The binder covered a mixed surface on a DUF2147 domain-containing protein from Phyllobacteriaceae, where loops rich in charged and polar residues lay beside short stretches of strand and helix. The binder itself was a 75-residue minibinder with two helices and a basic tail.

Target sequence: MFLLATSADAAPADAIATTWLTHDGQGVVEFAPCGNRLCGHIVWLKTPIDDNGAPLTDRNNPNPKLRQRPICGLSVITGLAQDGSGGWDDGQIYDPKEGSAYDVALSLTGPDKLIVTGYLGVKALGQQFTWRRHQLPADQRCDTVTKAQQP

Starting binder sequence: NEEEIEELLNVLVEEAESKIKQISRMMEDGSYSPSELYELAKLLAKLMFILMQLKRALREVRDKKYKSSGKKKRR

The two are predicted to dock like this:
């Protein structure tokens, strides 16, 4: 009788649904459940202001109607589904520096180590990045001060 | 002008990404012979190379727009 094996599948979302520093230190992403999926939005930027003192915007987005939206608070990861092995896959990650979206998978490989794989169709040809769990003081969060209403 | 070129490049990038995903799904389908899979893999590699060149061109156009706008140097 293996009663504990099924409860492990319920815990992975709670383990990831915190704040994570990106591999290059340029931002912090917070994951949260979005229905039965997992989503993430930007909650801190190392450099939140452009050269003119204005908040960074999504200026490289291929859709001109979206280019004025602020990067702070932006939903950048959506649609992650559990893969049945304690990981998450089949999501999308948007990189506002490039204006590009990729398929994304997550694997929690240690209590504070998250492997993020960005790929186009073929996961084996993807690129992996290490994000680290990061305690973000509430007064450093940018999404509560500059939170957009509706897009 | 650079804005029109950027918009064209955005469209081409999106189309290349879509085709790459389509070919990837075809290769997973399991209905192709090994020689057909090899040809699909070659096409995929070519599309990934084209996508890389399109993104490089996008960076160059964006840099030209920045210089033309008179904005200060990037960080």
């Amino acid at each position: 009788m293996f009663l504990l094996a099924t409860s492990a599948d319920a815990a992975p979302a709670d383990a990831i649904a915190t704040t994570w520093l990106t591999h290059d230190g340029q931002g912090v992403v917070e994951f949260a459940p979005c229905g039965n999926r997992l989503c993430g939005h930007i909650v801190w930027l190392k450099t939140p202001i452009d050269d003119n003192g204005a908040p960074l915007t999504d200026r490289n987005n291929p859709n001109p109607k979206l280019r004025q939206r602020p990067i702070c608070g932006l939903s950048v990861i959506t649609g992650l589904a559990q893969d049945g092995s304690g990981g998450w896959d089949d999501g999308q990650i948007y990189d506002p520096k490039e204006g590009s979206a990729y398929d994304v998978a997550l694997s929690l490989t240690g209590p504070d180590k998250l492997i993020v794989t960005g790929y186009l169709g073929v996961k084996a040809l993807g690129q992996q990045f290490t994000w680290r769990r990061h305690q973000l003081p509430a007064d450093q969060r940018c999404d509560t001060v500059t939170k957009a209403q509706q897009p | 002008n650079e804005e029109e070129i950027e918009e064209l490049l955005n469209v081409l990038v999106e189309e290349a990404e879509s085709k790459i995903k389509q070919i990837s799904r075809m290769m997973e389908d399991g209905s192709y012979s090994p020689s057909e899979l090899y040809e699909l893999a070659k096409l995929l590699a070519k599309l990934m190379f084209i996508l890389m060149q399109l993104k490089r061109a996008l960076r160059e156009v964006r840099d030209k727009k920045y210089k033309s706008s008179g904005k200060k140097k990037r960080r």

Every structure and binding outcome described here came from computational prediction, not from measurement. A script chose the mutations, and each mutant was built from, and compared with, the best design up to that point, called the working design. Mutations always refer to the binder.

## Mutant 1: E14Q

E14Q, in helix 1, made no appreciable difference to predicted binding. The glutamate had only grazed the target's P62, and the glutamine did the same. The exchange removed a negative charge while preserving size and shape, and that charge apparently mattered little in so marginal a contact. The starting sequence remained the working design.

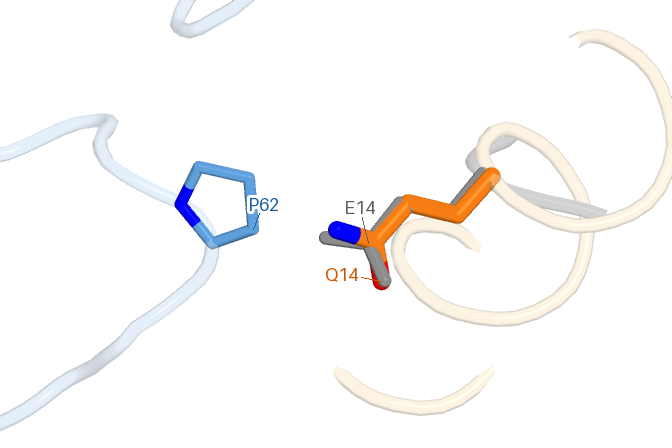
Binder mutation E14Q is shown near target P62, with the old side chain in gray, the new one in orange and target residues in blue. These views use one predicted model apiece and draw its polar contacts as dashes; the discussion ignores those that don't recur across predictions.

## Mutant 2: R74Y

With R74Y in the tail, the mutant performed about as well in silico as the starting design. The arginine had brushed the target's D51, whereas the tyrosine lightly touched target L56 and I71, and the binder shifted its pose. An aromatic ring suits such aliphatic neighbors, but here one faint contact seemed merely to replace another. The mutation was not kept.

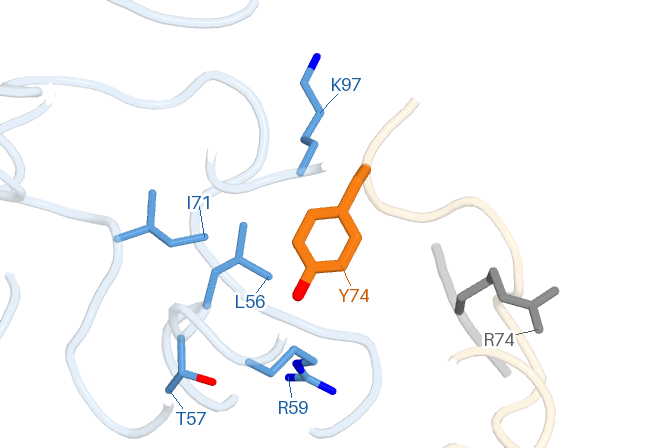
R74Y is shown with target L56, T57, R59, I71 and K97, the old binder laid onto the new pose.

## Mutant 3: I20L

I20L, in helix 1, was predicted to impair binding. The isoleucine had packed against the target's L120, but the leucine mutant could not be placed on the target with confidence. The two residues are isomers of similar hydrophobicity that branch at different carbons, so the contact may have depended on the shape of the side chain. I20 stayed.

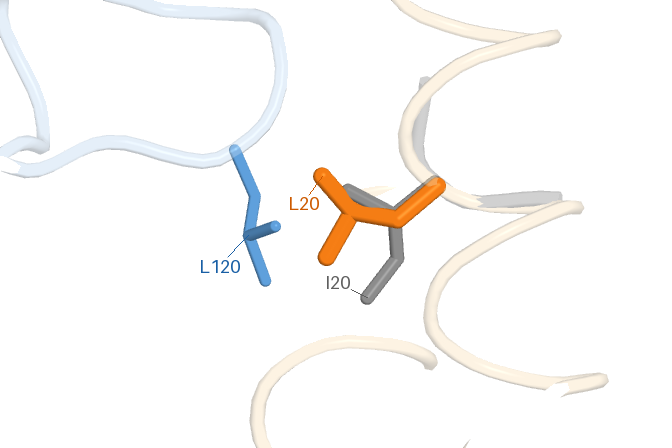
I20L is shown beside target L120.

## Mutant 4: E7D

Shortening an acidic side chain in helix 1 through E7D left predicted binding essentially unchanged. Both glutamate and aspartate formed a salt bridge with the target's R67. The long, flexible arginine could presumably reach a carboxylate at either distance. The working design retained E7.

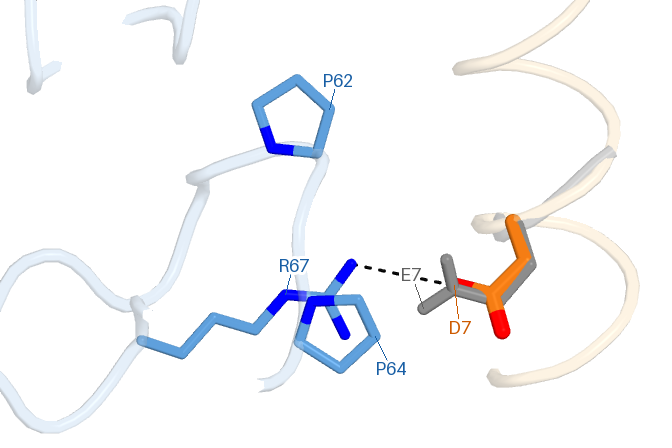
E7D is shown with target P62, P64 and R67.

## Mutant 5: E7D, N10F, K55I and K73R

The combination of E7D, N10F, K55I and K73R gave a far poorer predicted binder. No reliable pose emerged, leaving only the old contacts as a guide. In helix 1, E7 had paired with target R67 and N10 had rested against target P62. K55, in helix 2, had hydrogen-bonded to target S100 and Y102, while K73 in the tail had just reached target D51.

E7D had been harmless alone, and K73R conserved the charge. Suspicion therefore fell on the bulky ring at position 10 and on the isoleucine at 55, whose side chain cannot form hydrogen bonds, although this mutant could not separate them. All four mutations were discarded.

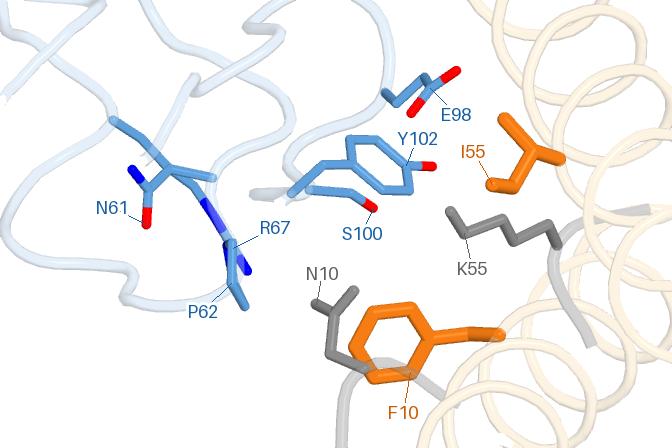
K55I and N10F are shown with target N61, P62, R67, E98, S100 and Y102.

## Mutant 6: N10K, E14V, K21M and R75I

Together, N10K, E14V, K21M and R75I were expected to hurt binding severely. The model found no convincing placement for this mutant. Beforehand, N10 had lain against target P62, E14 had skimmed the same proline, and K21 in helix 1 had formed a salt bridge with target D103. R75, at the tip of the tail, had no consistent partner.

Methionine resembles lysine in outline but lacks its charge, so it could not have sustained that salt bridge. This was one plausible cause, but position 10 had also changed, and valine is poorly suited to a helix. None of the four was adopted.

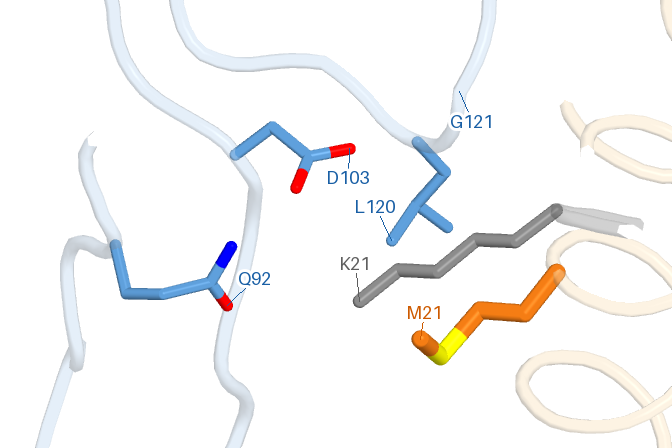
K21M is shown with target Q92, D103, L120 and G121.

## Mutant 7: N10Y

N10Y by itself underperformed the working design by a wide margin in silico. The asparagine's packing against target P62 gave way to a complex with no dependable pose. Aromatic rings often stack well on proline, but there may have been too little room beside this loop. Phenylalanine, lysine and tyrosine, all larger than asparagine, had now each appeared here in a much poorer predicted binder, though only tyrosine had been tested alone. N10 was retained.

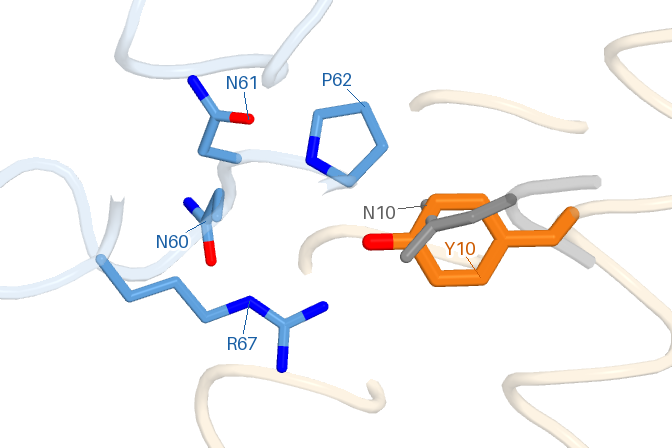
N10Y is shown with target N60, N61, P62 and R67.

## Mutant 8: E17M

E17M, in helix 1, was predicted to improve binding greatly. The glutamate had made only glancing contact with target S100, A101 and L120, whereas the methionine packed against S100, Y102 and L120. A carboxylate is costly to strip of water next to an aromatic ring and a leucine. A flexible, nonpolar thioether can mold itself to such a surface, and it probably extended the hydrophobic contact made by the binder's I20, one helical turn away. This mutant became the working design.

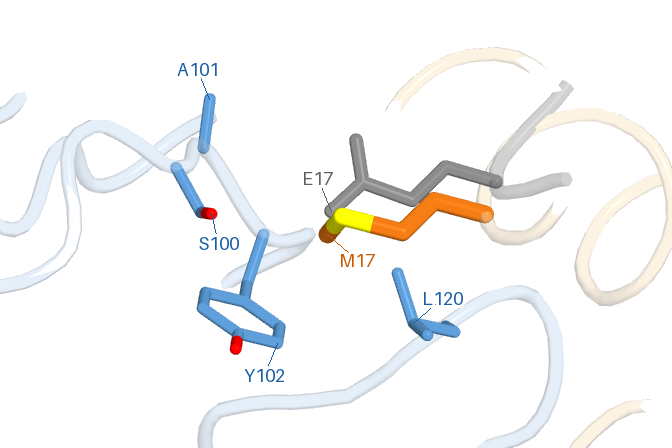
E17M is shown with target S100, A101, Y102 and L120.

## Mutant 9: R56E

The charge reversal R56E, in helix 2, had no clear effect on predicted binding. Neither arginine nor glutamate held a lasting contact with the target, which probably explained why so drastic a substitution was tolerated directly beside the interface residue K55. It was not carried forward.

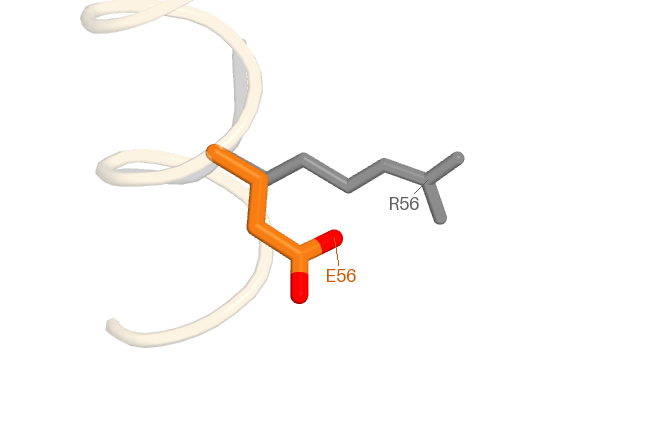
R56E is shown, with no target residue near enough to be drawn.

## Mutant 10: E15L, M17E, Y66F and G70S

A mutant bearing E15L, M17E, Y66F and G70S fell far below the working design in silico. Its position on the target was uncertain. M17E withdrew the methionine that had packed against target S100, Y102 and L120, undoing the earlier gain, and this probably accounted for much of the loss. Y66F removed the hydroxyl from a helix 2 residue that lay against target R59. E15 in helix 1 and G70 in the tail had no regular contacts, but a contribution from these three other mutations could not be excluded. The working design kept M17 and took none of the changes.

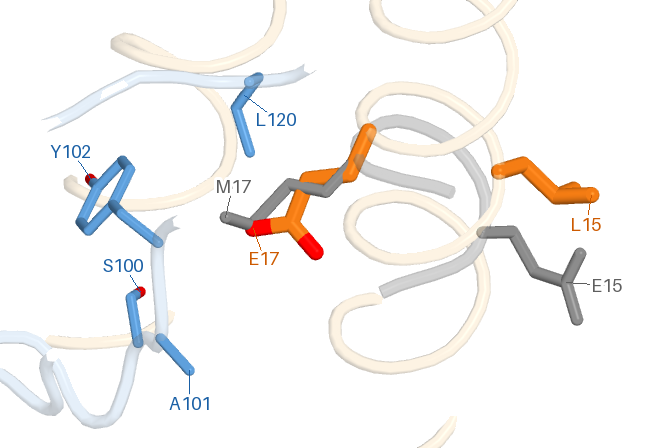
M17E and E15L are shown with target S100, A101, Y102 and L120.

## Mutant 11: E14Q

Tested again with M17 in place, E14Q was expected neither to help nor to hurt. The glutamine grazed target G99 and S100 in addition to P62, and the binder's K55 gained packing against target E98. These additions brought no evident benefit, so the charge at position 14 seemed unimportant in both backgrounds. E14 remained.

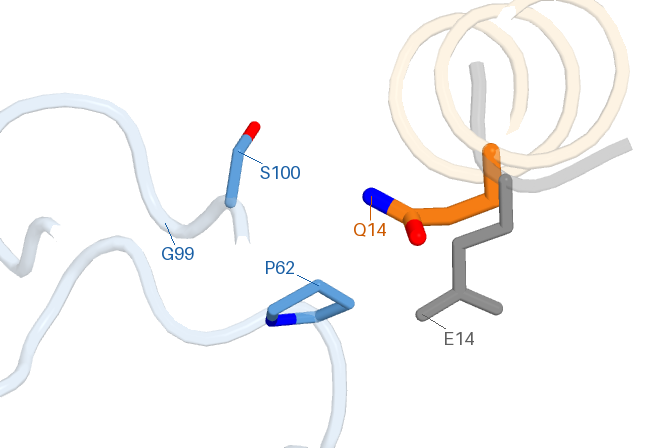
E14Q is shown with target P62, G99 and S100.

## Mutant 12: S24Y

S24Y, in helix 1, produced a much poorer predicted binder. The serine had hydrogen-bonded to the backbone of target L120 and packed against target V122. The tyrosine still met V122 and also reached target L125, but the hydrogen bond disappeared. The extra hydrophobic contact apparently could not replace a small hydroxyl-bearing residue that let the helix sit close to the target's loop. The mutation was rejected.

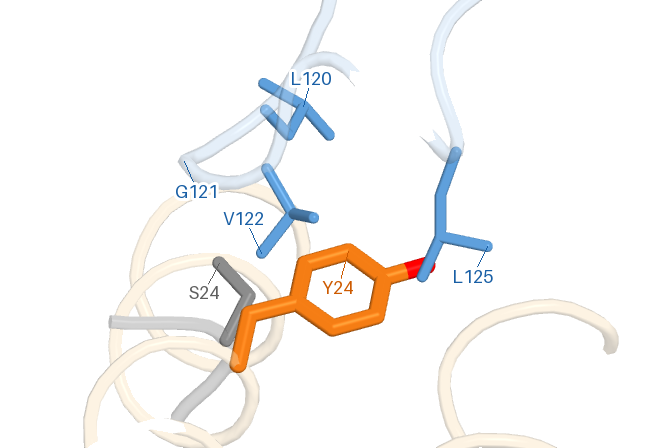
S24Y is shown with target L120, G121, V122 and L125.

## Mutant 13: R25K, S69Q, K71L and R74Y

Introduced together, R25K, S69Q, K71L and R74Y outperformed the working design in silico. In helix 1, K25 packed against target G121 just as the arginine had. At the end of helix 2, Q69 lightly touched target N52, where serine had found no steady partner. The tail changed more: L71 packed against target D50 and N52, whereas lysine had only brushed D50, and Y74 lay against target L56 and R59, whereas arginine had been unengaged.

Leucine and tyrosine offer broad nonpolar surfaces that may have helped the tail settle onto these loops. No single mutation could be credited, however, and R74Y alone had been neutral in the starting background. All four entered the working design.

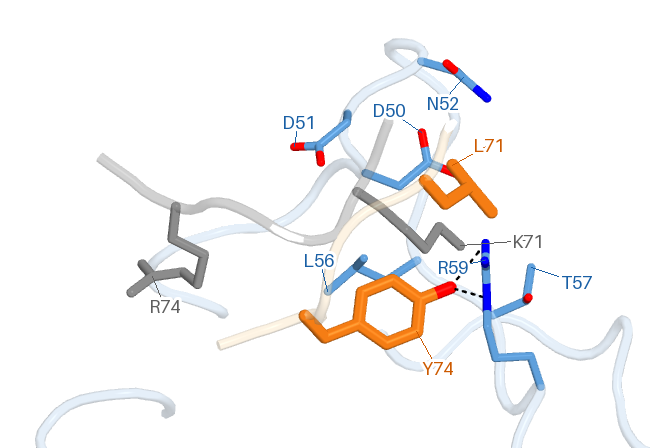
R74Y and K71L are shown with target D50, D51, N52, L56, T57 and R59, the old binder laid onto the new pose.

## Mutant 14: E7K, S24P, R62M and L71F

The set E7K, S24P, R62M and L71F was predicted to impair binding sharply. No trustworthy pose was obtained, and each mutation had altered an existing contact. E7K put a positive charge where glutamate had paired with target R67. S24P removed the hydroxyl that bonded to the target's L120 backbone and placed a proline within helix 1. R62M, in helix 2, removed a guanidinium group that had hydrogen-bonded to target N60 and to the backbones of N60 and E98. L71F enlarged the residue resting on target D50 and N52. Any of these might have contributed, and none was kept.

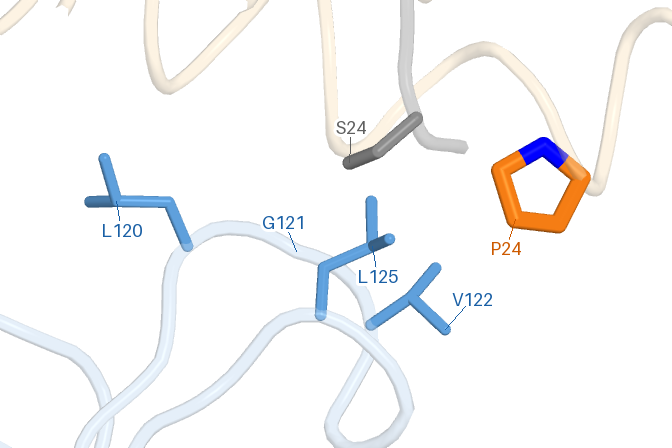
S24P is shown with target L120, G121, V122 and L125, the mutant laid onto the earlier design's pose.

## Mutant 15: K73P

K73P, in the tail, yielded a better predicted binder. The lysine had no stable contact, and the proline only just touched target R59, but the surrounding residues rearranged. The binder's Y66 gained a hydrogen bond to the R59 backbone, while the backbones of its Q69 and K72 bonded to target N52 and R59, respectively. Binder R62 and Y66 each gave up a hydrogen bond to target N60.

Proline restricts backbone rotation, so it may have held the tail in a shape suited to these new bonds. The mutation joined the working design.

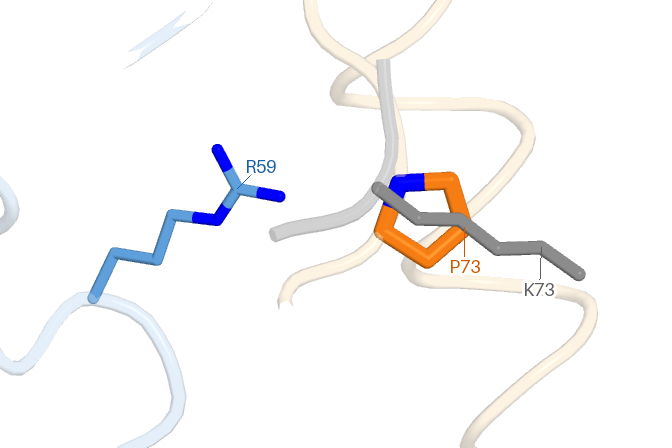
K73P is shown beside target R59.

## Mutant 16: K55H

K55H, in helix 2, left the design about level in silico. The lysine had formed a salt bridge with target E98 and a hydrogen bond to target Y102. The histidine instead packed against E98 and hydrogen-bonded to target S100, while the binder's Y74 gained contact with target T57. One polar arrangement seemed to substitute for another, suggesting that the salt bridge was dispensable. K55 was retained.

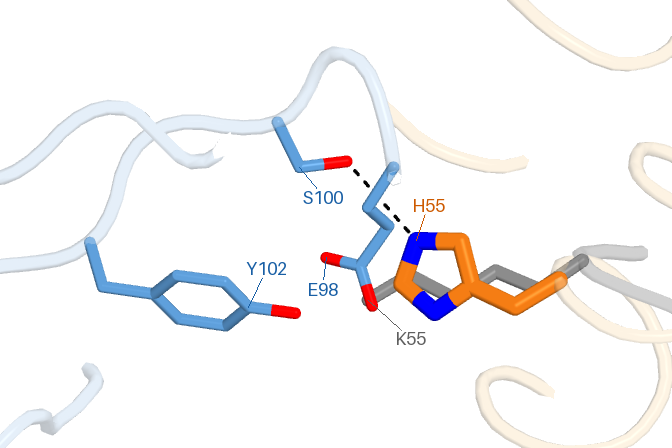
K55H is shown with target E98, S100 and Y102.

## The resulting design

The best design overall was mutant 15, which carried E17M, R25K, S69Q, K71L, K73P and R74Y. It was a far better predicted binder than the starting design, and its interface was modelled with confidence.

Final binder sequence: NEEEIEELLNVLVEEAMSKIKQISKMMEDGSYSPSELYELAKLLAKLMFILMQLKRALREVRDKKYKSQGLKPYR

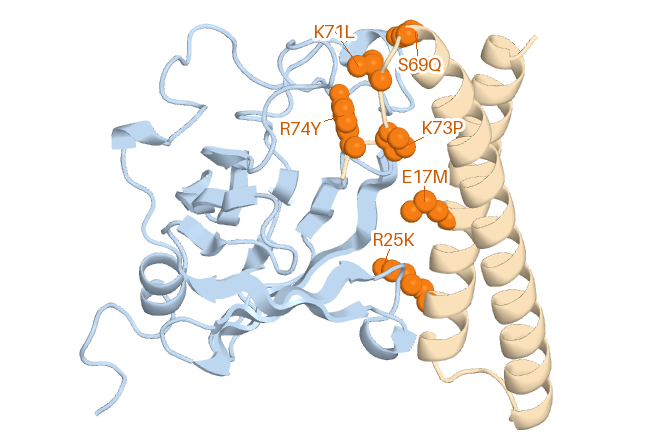
The whole final complex is shown with the target in pale blue, the binder in pale orange and the side chains that differ from the start as orange spheres.

## What the predictions favored

The predictions favored a closely fitted helix 1, with methionine at 17 against target S100, Y102 and L120, isoleucine at 20 against L120, and serine at 24 bonded to the L120 backbone. Polar contacts flanked this core. Binder K21 paired with target D103, and an acidic residue met target R67, a role held by E7 for much of the series and by E3 in the final model. In helix 2, position 55 accepted lysine or histidine as a hydrogen-bonding residue, while R62 and Y66 bonded to the target's backbone. The values of K21, R62 and Y66 were never tested singly.

In the tail, the predictions favored proline at 73, and leucine at 71 with tyrosine at 74 as part of a group of mutations, lying across the target's loops from D50 to R59. Positions 14 and 56 tolerated the charge changes tried. The clearest things to avoid were tyrosine at 10 or 24, glutamate at 17 and even the conservative leucine at 20.